# Designing a nanobody against a YlbF family regulator

The target is a YlbF family regulator from Bacillota: MKKMTIIEKAHELGEMIKASKEMEALSLAEKVQQEDSDAQQLIADFNIKRLNLAREIQGGKISEEEAIKKNNEAFSEMVEKSESIKKYVEAKKQFDNLVNSVNNVINIYIMGEQQGCTHNCSTCGGCH

The starting nanobody, numbered sequentially along its chain: QVQLQESGGGLVQAGGSLRLSCAASGRAFYLQDMGWYRQAPGKERELVATISILGSTFYADSVRGRFTIARDNAKNTVYLQMNSLNPEDTAVYYCNAQNDRYMYSLAGFYWGQGTQVTVSS

A model of the two together, with the target as the first chain:
């Protein structure tokens, strides 16, 4: 049997991710959200609010810390108002967890086996 | 650090067509949703169309059937084909993009500087 190249293995990994339950759930939730006109308007309103917060930081009207707090509040309010947005955010989180797990495995071999990175990448400064 | 640059705006007669482009540069891989908004003088900025990285689209009612959004992920570029233009479409059109890793934060959220579209009667 012919030995596979790195790129051929990456294709196999990509196909497995595309066929995963996490990708399937994300794709379904995305479609439902995209077909939900009320959700799309809520997302647009949120994006415009984020634009205005960025302008307020640049204009010196609020600090970055205040803007982050207002952004998090606006996001929570948006998610609470829409079931399709809530389901999308949940599916996206699960998919991102899968992708992060894949990246963590790859990083073990690139960075070598280090105990701090294999357990707590969110708290380890070297786990990009 | 992503920069968005719109192009393709201009003056066109009613009934005409324009194609807007928005190229993302810098660290633009993993962009999630991209889209177009517009702002007419004296009005609030409004959604025109969005497209996800997976290709799902949404259109505002005022443009549905006349405008088409598309993206080329290899070029990190989003397009807006605008057909059957009328004077009410006159606005500055802004490209928007969201970085996948910062979906709900202030980081990874980008706007272009806009391109003017003017539709004369």
């Amino acid at each position: 049997m012919k030995k596979m190249t790195i790129i051929e293995k990456a294709h196999e990994l990509g196909e497995m991710i595309k066929a995963s339950k996490e990708m399937e759930a994300l794709s379904l939730a995305e479609k439902v959200q995209q077909e939900d006109s009320d959700a799309q308007q809520l997302i647009a309103d949120f994006n415009i609010k984020r634009l205005n917060l960025a302008r307020e930081i640049q204009g010196g009207k609020i600090s970055e810390e205040e803007a982050i707090k207002k952004n998090n509040e606006a996001f929570s309010e948006m998610v609470e108002k829409s079931e399709s947005i809530k389901k999308y955010v949940e599916a996206k989180k699960q998919f991102d967890n899968l992708v992060n797990s894949v990246n963590n495995v790859i990083n073990i071999y690139i960075m070598g086996e280090q105990q701090g990175c294999t357990h707590n990448c969110s708290t380890c400064g070297g786990c990009h | 650090q992503v920069q968005l640059q719109e192009s393709g705006g201009g003056l066109v007669q009613a009934g005409g067509s324009l194609r807007l482009s928005c190229a993302a540069s810098g660290r633009a891989f993993y962009l999630q949703d991209m889209g177009w908004y517009r702002q007419a003088p004296g009005k609030e900025r409004e959604l025109v169309a969005t497209i996800s990285i997976l290709g799902s689209t949404f259109y505002a009612d005022s443009v549905r059937g006349r405008f088409t959004i598309a993206r080329d992920n290899a070029k990190n570029t989003v397009y807006l084909q605008m057909n059957s233009l009328n004077p009410e479409d006159t606005a500055v059109y802004y490209c928007n993009a969201q970085n996948d890793r910062y979906m709900y934060s202030l980081a990874g959220f980008y706007w272009g500087q806009g391109t003017q579209v003017t539709v004369s009667s």

Every structure here is computed, and each change in binding reflects a model's prediction for that mutant, not a measurement.

1. What does F58Y do? In the nanobody's CDR2, Phe58 rests against the target's Ser37 and Gln40. With tyrosine there, the modelled interaction is essentially unchanged. The ring keeps the same partners, and its added hydroxyl finds no hydrogen bond across the interface. The starting design remains the template, the best design so far and the basis for the next mutant.

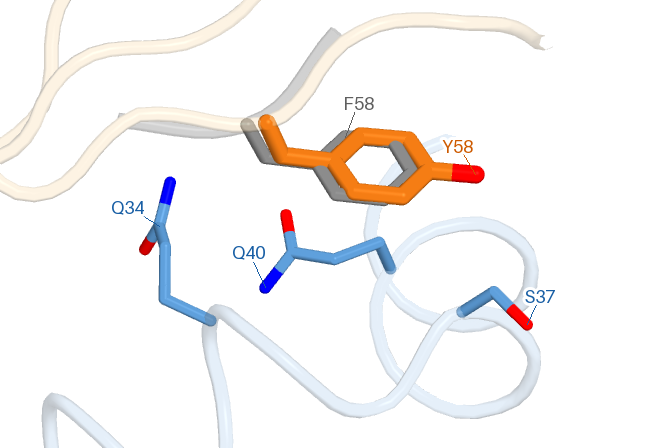
F58Y beside target Gln34, Ser37 and Gln40, with the old side chain in gray, the new one in orange and target residues in blue. In every panel, a dashed line is a polar contact in that particular model; only those that persist from model to model count as bonds in the text.

2. How does S56V fare? Ser56, also in CDR2, hydrogen bonds to the target's Glu30 and touches Gln34. The substitution is computed to be about neutral and is not kept. Valine gives up the bond to Glu30, but it contacts Lys31 as well as Gln34 and gains a backbone hydrogen bond with Gln34. The loss and the gains probably offset each other.

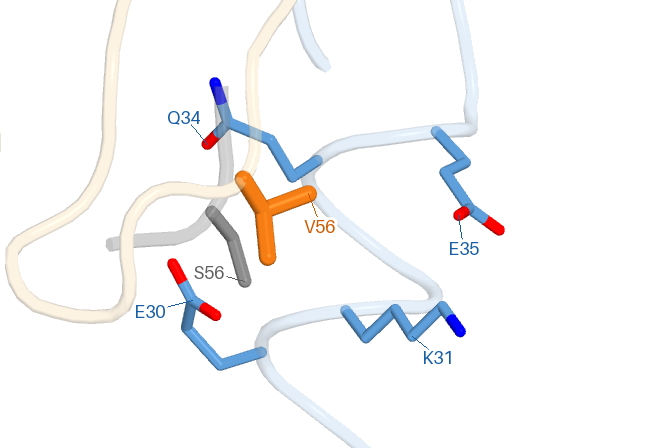
S56V with target Glu30, Lys31, Gln34 and Glu35.

3. What happens with Y104D? Tyr104 in CDR3 lies against the target's Phe75 and makes a backbone hydrogen bond with Asn71. The modelled interaction gets weaker, so the template stands. Aspartate contacts only Asn72, and the salt bridge from the nanobody's Asp100 to the target's Lys92 also disappears. A short, charged side chain is likely a poor replacement for a ring beside the nonpolar Phe75.

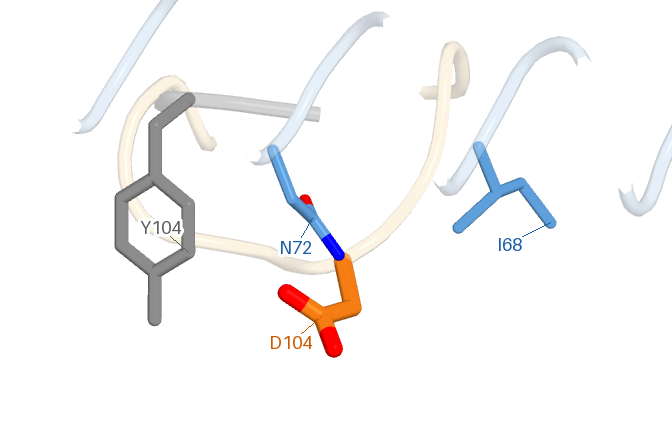
Y104D with target Ile68 and Asn72, the earlier binder overlaid on the new pose.

4. What about Y104H+F109W? This mutant replaces Tyr104, the partner of the target's Phe75, along with CDR3's Phe109, which touches the target's Asn47, Arg50 and Leu51. The pair is computed to be strongly unfavorable and is dropped. The nanobody shifts on the target, leaving His104 only grazing its neighbors and Trp109 against Arg50 alone. The salt bridge to the target's Lys92 breaks too. Either a smaller, more polar ring at 104 or a bulkier one at 109 could be responsible.

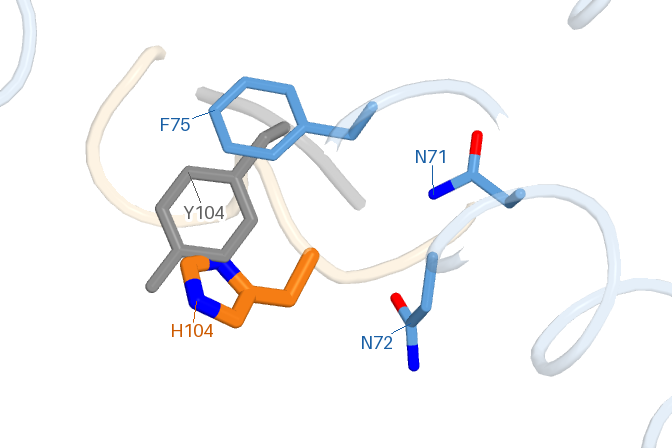
Y104H with target Asn71, Asn72 and Phe75, the earlier binder overlaid on the new pose.

5. How does the interface respond to S56N? The template's Ser56 sits against the target's Gln34 and hydrogen bonds to Glu30. The modelled interaction gets stronger, and this mutant becomes the template. Asparagine keeps both contacts and adds a backbone hydrogen bond with Gln34. Valine made that backbone bond too, but gave up Glu30, so the advantage plausibly comes from holding both partners at once.

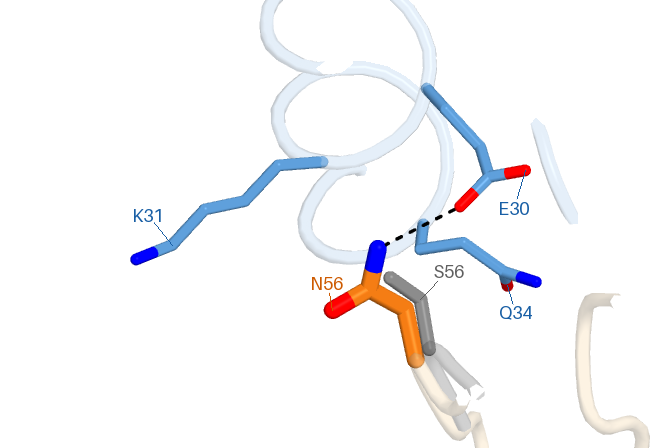
S56N with target Glu30, Lys31 and Gln34.

6. Does M103L make a difference? Met103 in CDR3 leans on the target's Tyr88 and Lys92. The computed binding stays about level, and methionine is retained. Leucine reaches the same residues, as might be expected when one medium-sized hydrophobic side chain replaces another.

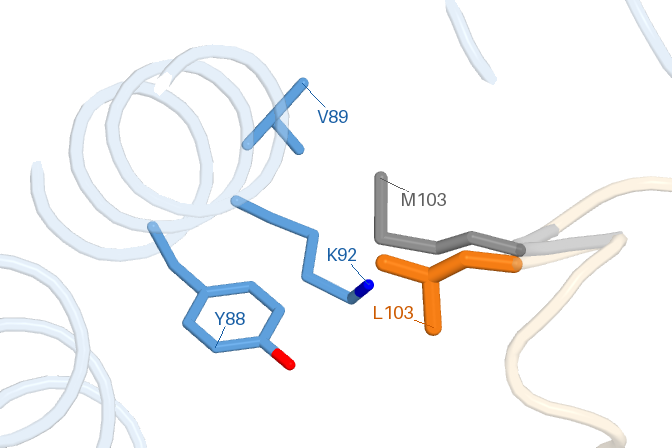
M103L with target Tyr88, Val89 and Lys92.

7. What comes of T50Y+S52N? Both positions are small hydroxyl residues in CDR2: Thr50 hydrogen bonds to the target's Gln40, while Ser52 touches and hydrogen bonds to Glu30. Together the substitutions are computed to be highly unfavorable, and neither is kept. The model cannot place this mutant reliably, so there are no new contacts to interpret. Larger side chains may crowd this polar patch, though the effect cannot be assigned to either one.

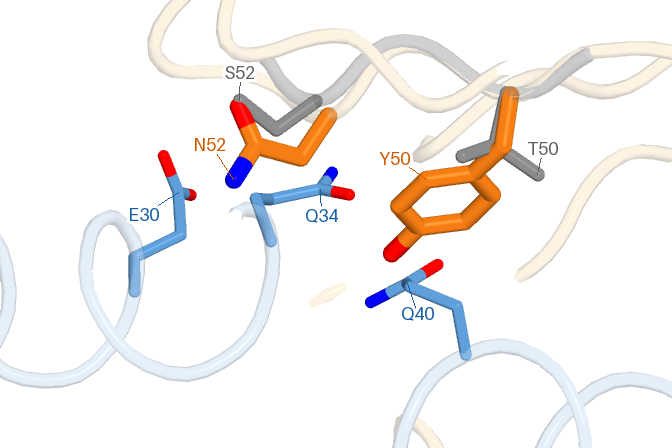
T50Y+S52N with target Glu30, Gln34 and Gln40, the mutant overlaid on the earlier design's pose.

8. Where does N96D+L106F lead? In CDR3, Asn96 only brushes the target's Asn47, whereas Leu106 nestles among Arg50, Leu53, Ala67, Ile68 and Asn71. The modelled interaction gets much weaker, and the template is unchanged. Asp96 forms a salt bridge with the target's Arg50, but the nanobody moves, and Phe106 lacks leucine's contacts with Leu53 and Ala67. The ring may fit that hollow poorly, although the two substitutions are not separated here. A new salt bridge does not guarantee a better interface overall.

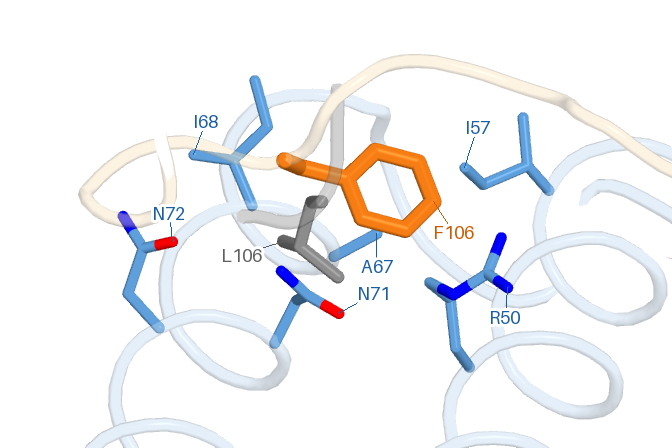
L106F with target Arg50, Ile57, Ala67, Ile68, Asn71 and Asn72, the earlier binder overlaid on the new pose.

9. What is the effect of T50N? The nanobody's Thr50 hydrogen bonds to the target's Gln40. Predicted binding hardly moves, and threonine stays. Asparagine loses that bond and only skims Gln34 and Gln40, which suggests that the bond is dispensable in this template.

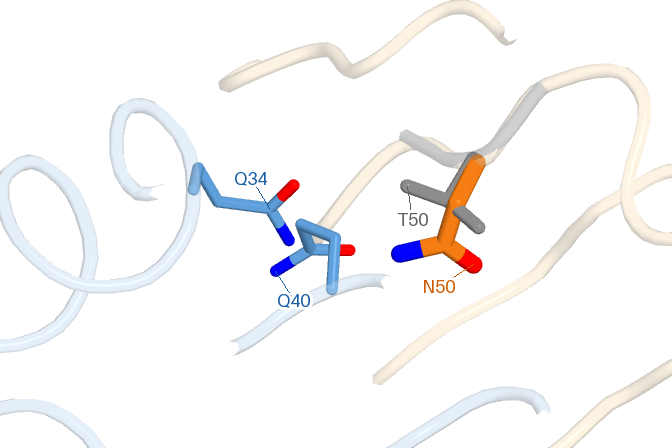
T50N with target Gln34 and Gln40.

10. How does D100A play out? Asp100 in CDR3 forms a salt bridge with the target's Lys92, but also lies near the like-charged Asp96 of the target. The substitution is computed to be unfavorable and is set aside. Alanine has only a backbone hydrogen bond with Lys92, and CDR2 loses the bonds from Thr50 to the target's Gln40 and from Asn56 to Gln34. The attraction to Lys92 seems to outweigh any nearby repulsion.

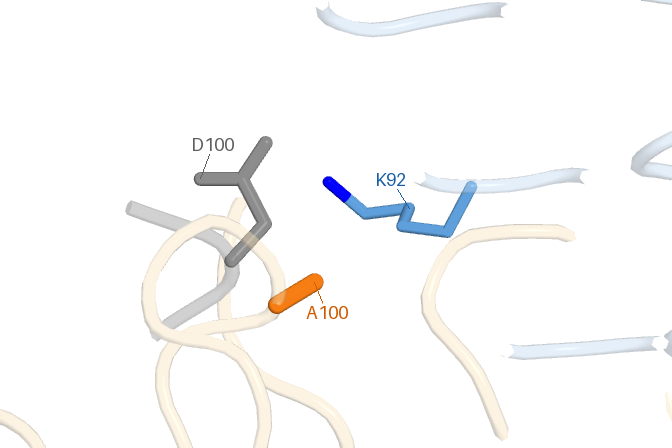
D100A with target Lys92.

11. What does M103Y change? The template's Met103 contacts the target's Tyr88 and Lys92. The modelled interaction is much the same, so the substitution is not carried forward. Tyrosine keeps Tyr88 and lets go of Lys92, while the nanobody's framework residue Leu47 picks up the target's Gln40. As with leucine, a different large side chain at 103 seems to offer no advantage.

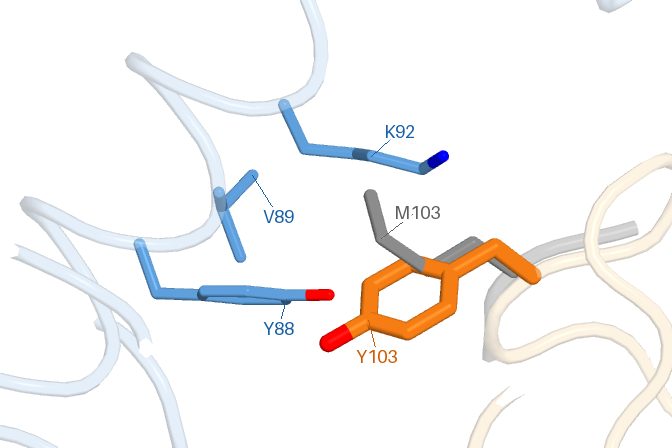
M103Y with target Tyr88, Val89 and Lys92.

12. What happens with S52Y? Ser52 of CDR2 sits against the target's Glu30 and hydrogen bonds to it. The modelled interaction weakens sharply, and serine is retained. Tyrosine bonds to the target's Gln40 in place of Glu30, while the nanobody's Thr50 loses its own bond to Gln40 and Asn56 loses its backbone bond with Gln34. The long ring probably overshoots Glu30 and disturbs its neighbors. A need for a small residue here would also fit mutant 7.

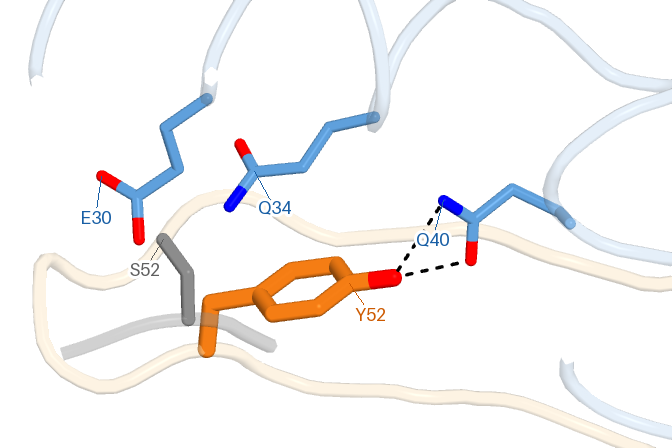
S52Y with target Glu30, Gln34 and Gln40.

13. How does Q98V+F109A fare? In CDR3, Gln98 hydrogen bonds to the target's Arg50, and Phe109 lies against Asn47 and Arg50. The combination is computed to be favorable and becomes the new template. Val98 and Ala109 make only glancing contact with those target residues, and the nanobody's Leu106 also loses touch with Arg50, so the contacts do not explain the gain. Smaller side chains might let the loop settle more comfortably, but neither substitution can be credited alone.

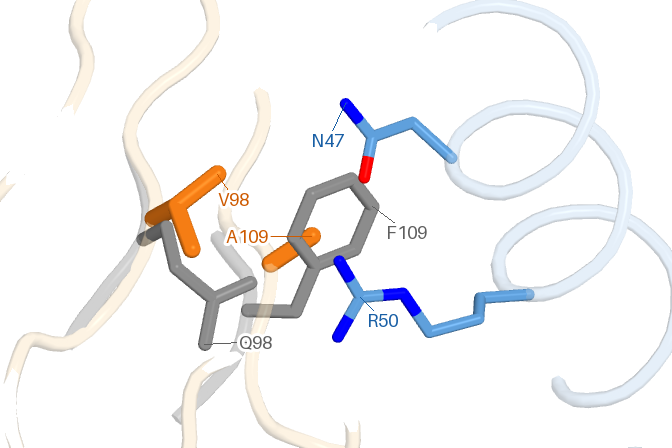
Q98V+F109A with target Asn47 and Arg50.

14. What about F58L+S105L? The nanobody's Phe58 covers the target's Ser37 and Gln40, and Ser105 in CDR3 makes a backbone hydrogen bond with Arg50. The modelled interaction is far weaker, and the pair is discarded. Leu105 preserves the backbone bond, but Leu58 touches only Gln40, and the nanobody's Thr50 no longer bonds to that residue. The lost contacts point toward CDR2, though this mutant alone cannot establish that.

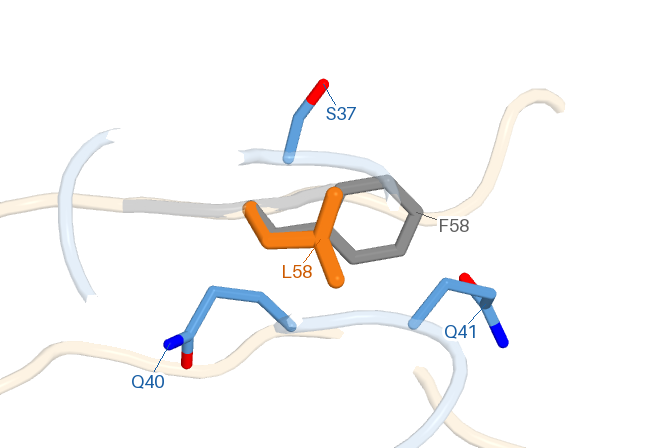
F58L with target Ser37, Gln40 and Gln41, the earlier binder overlaid on the new pose.

15. What does F58L do by itself? The same ring is removed from the target's Ser37 and Gln40, now with the nanobody's Ser105 intact. This is computed to be strongly unfavorable, so Phe58 stays. Leucine still reaches both target residues, but the nanobody's Thr50 loses its bond to Gln40 and Asn56 loses contact with Lys31. Since tyrosine was tolerated, a flat aromatic ring may be what keeps CDR2 seated. F58L could account for the drop in mutant 14, leaving the effect of S105L unknown.

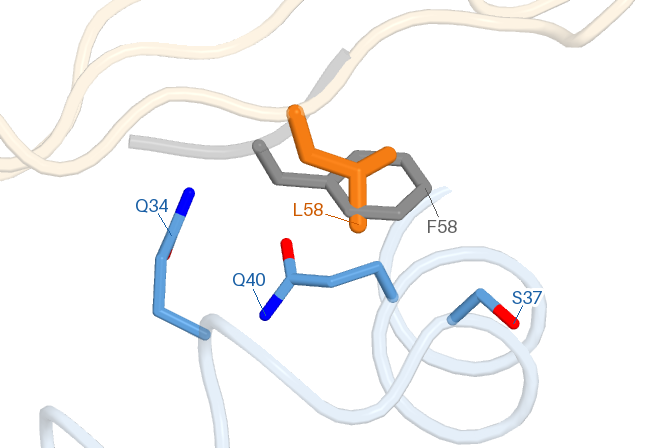
F58L with target Gln34, Ser37 and Gln40.

16. What comes of M103P? In the current template, Met103 touches the target's Tyr88 and has a backbone hydrogen bond with Arg50. The modelled interaction strengthens, making this mutant the template. Proline keeps the backbone bond and gives up Tyr88, which now contacts Gln32 of the nanobody's CDR1. The framework's Trp111 also gains the target's Ile48. Leucine and tyrosine made little difference here, so proline may help by restricting the backbone to a suitable loop shape.

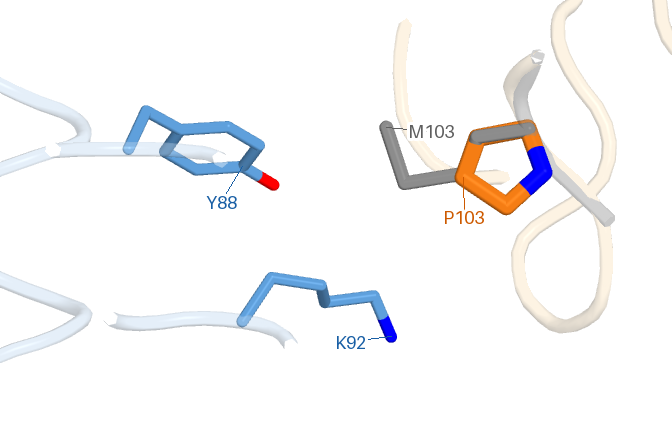
M103P with target Tyr88 and Lys92.

17. Does L54F alter the picture? Leu54 in CDR2 rests on the target's Ser27 and Glu30. Computed binding is about equal to the template's, and leucine is kept. Phenylalanine retains those contacts and extends to Met23 and Leu26. There appears to be room for a larger hydrophobic group, but the contacts do not show why the extra reach brings no benefit.

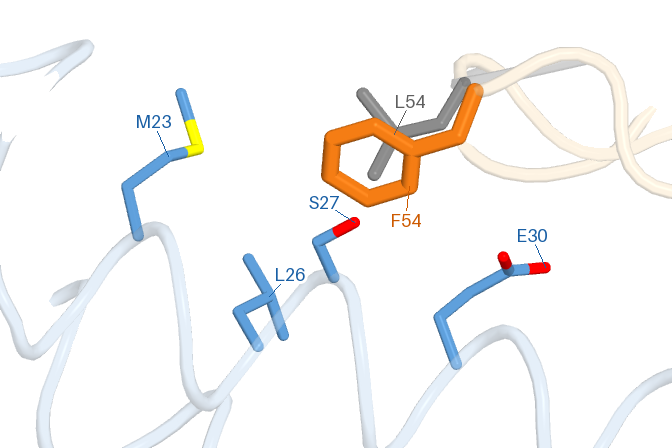
L54F with target Met23, Leu26, Ser27 and Glu30.

18. How does the interface respond to Y104R? The template's Tyr104 now sits among the target's Phe46, Phe75, Met78 and Val89, with a backbone hydrogen bond to Asn71. The modelled interaction gets much weaker, and tyrosine stays. Arginine leaves that hydrophobic cluster and only grazes Asn71 and Asn72. The nanobody's Arg101 gains a salt bridge with the target's Glu30, but Gln32 loses its hold on the target's Tyr88. Together with the aspartate and histidine mutants, this suggests that the site suits a large, uncharged aromatic ring.

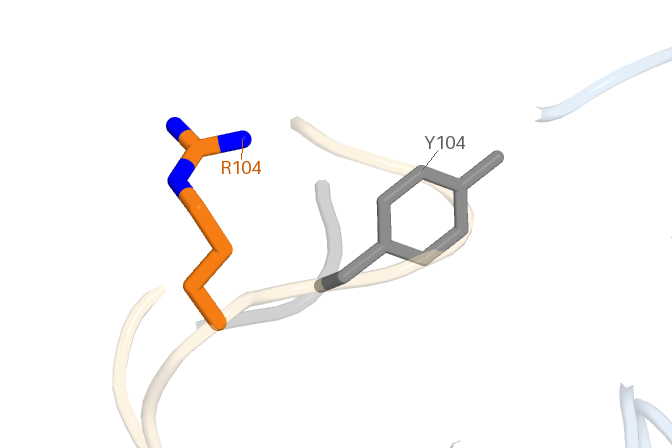
Y104R, with the earlier binder overlaid on the new pose and no target residue close enough to be drawn.

The best design overall is mutant 16, which carries S56N+Q98V+F109A+M103P. Its modelled interaction is far stronger than the starting nanobody's, and its interface is predicted with confidence.

Its sequence is: QVQLQESGGGLVQAGGSLRLSCAASGRAFYLQDMGWYRQAPGKERELVATISILGNTFYADSVRGRFTIARDNAKNTVYLQMNSLNPEDTAVYYCNAVNDRYPYSLAGAYWGQGTQVTVSS

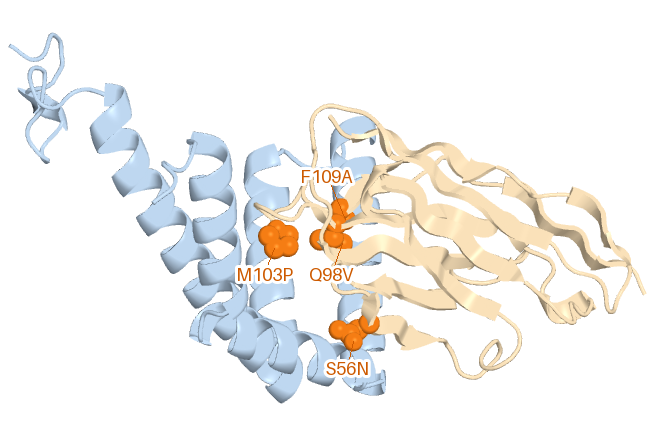
The final complex, with the target in pale blue, the nanobody in pale orange and the side chains that differ from the start as orange spheres.

So what does this target want from a binder? In CDR3, the predictions favor tyrosine at 104 against the target's Phe46, Phe75, Met78 and Val89, and aspartate at 100 to pair with its Lys92. They favor proline at 103 and the smaller pair of Val98 and Ala109, which were tested only together. Leu106 fills the hollow by the target's Leu53, Ala67 and Ile68, although it was never changed alone. The framework's Tyr37, Leu47 and Trp111, which were not varied, cover the target's helix from Gln40 to Leu51.

In CDR2, the predictions favor a small serine at 52 and asparagine at 56, both hydrogen bonding to the target's Glu30, and an aromatic ring at 58 over its Ser37 and Gln40. Binder positions 50 and 54 are more forgiving, accepting asparagine and phenylalanine respectively. The changes the predictions disfavor are a charge at 104, bulk at 52, removal of the ring at 58 and loss of the acid at 100. They also caution against chasing extra contacts, since new salt bridges appear in some of the mutants with much weaker computed binding.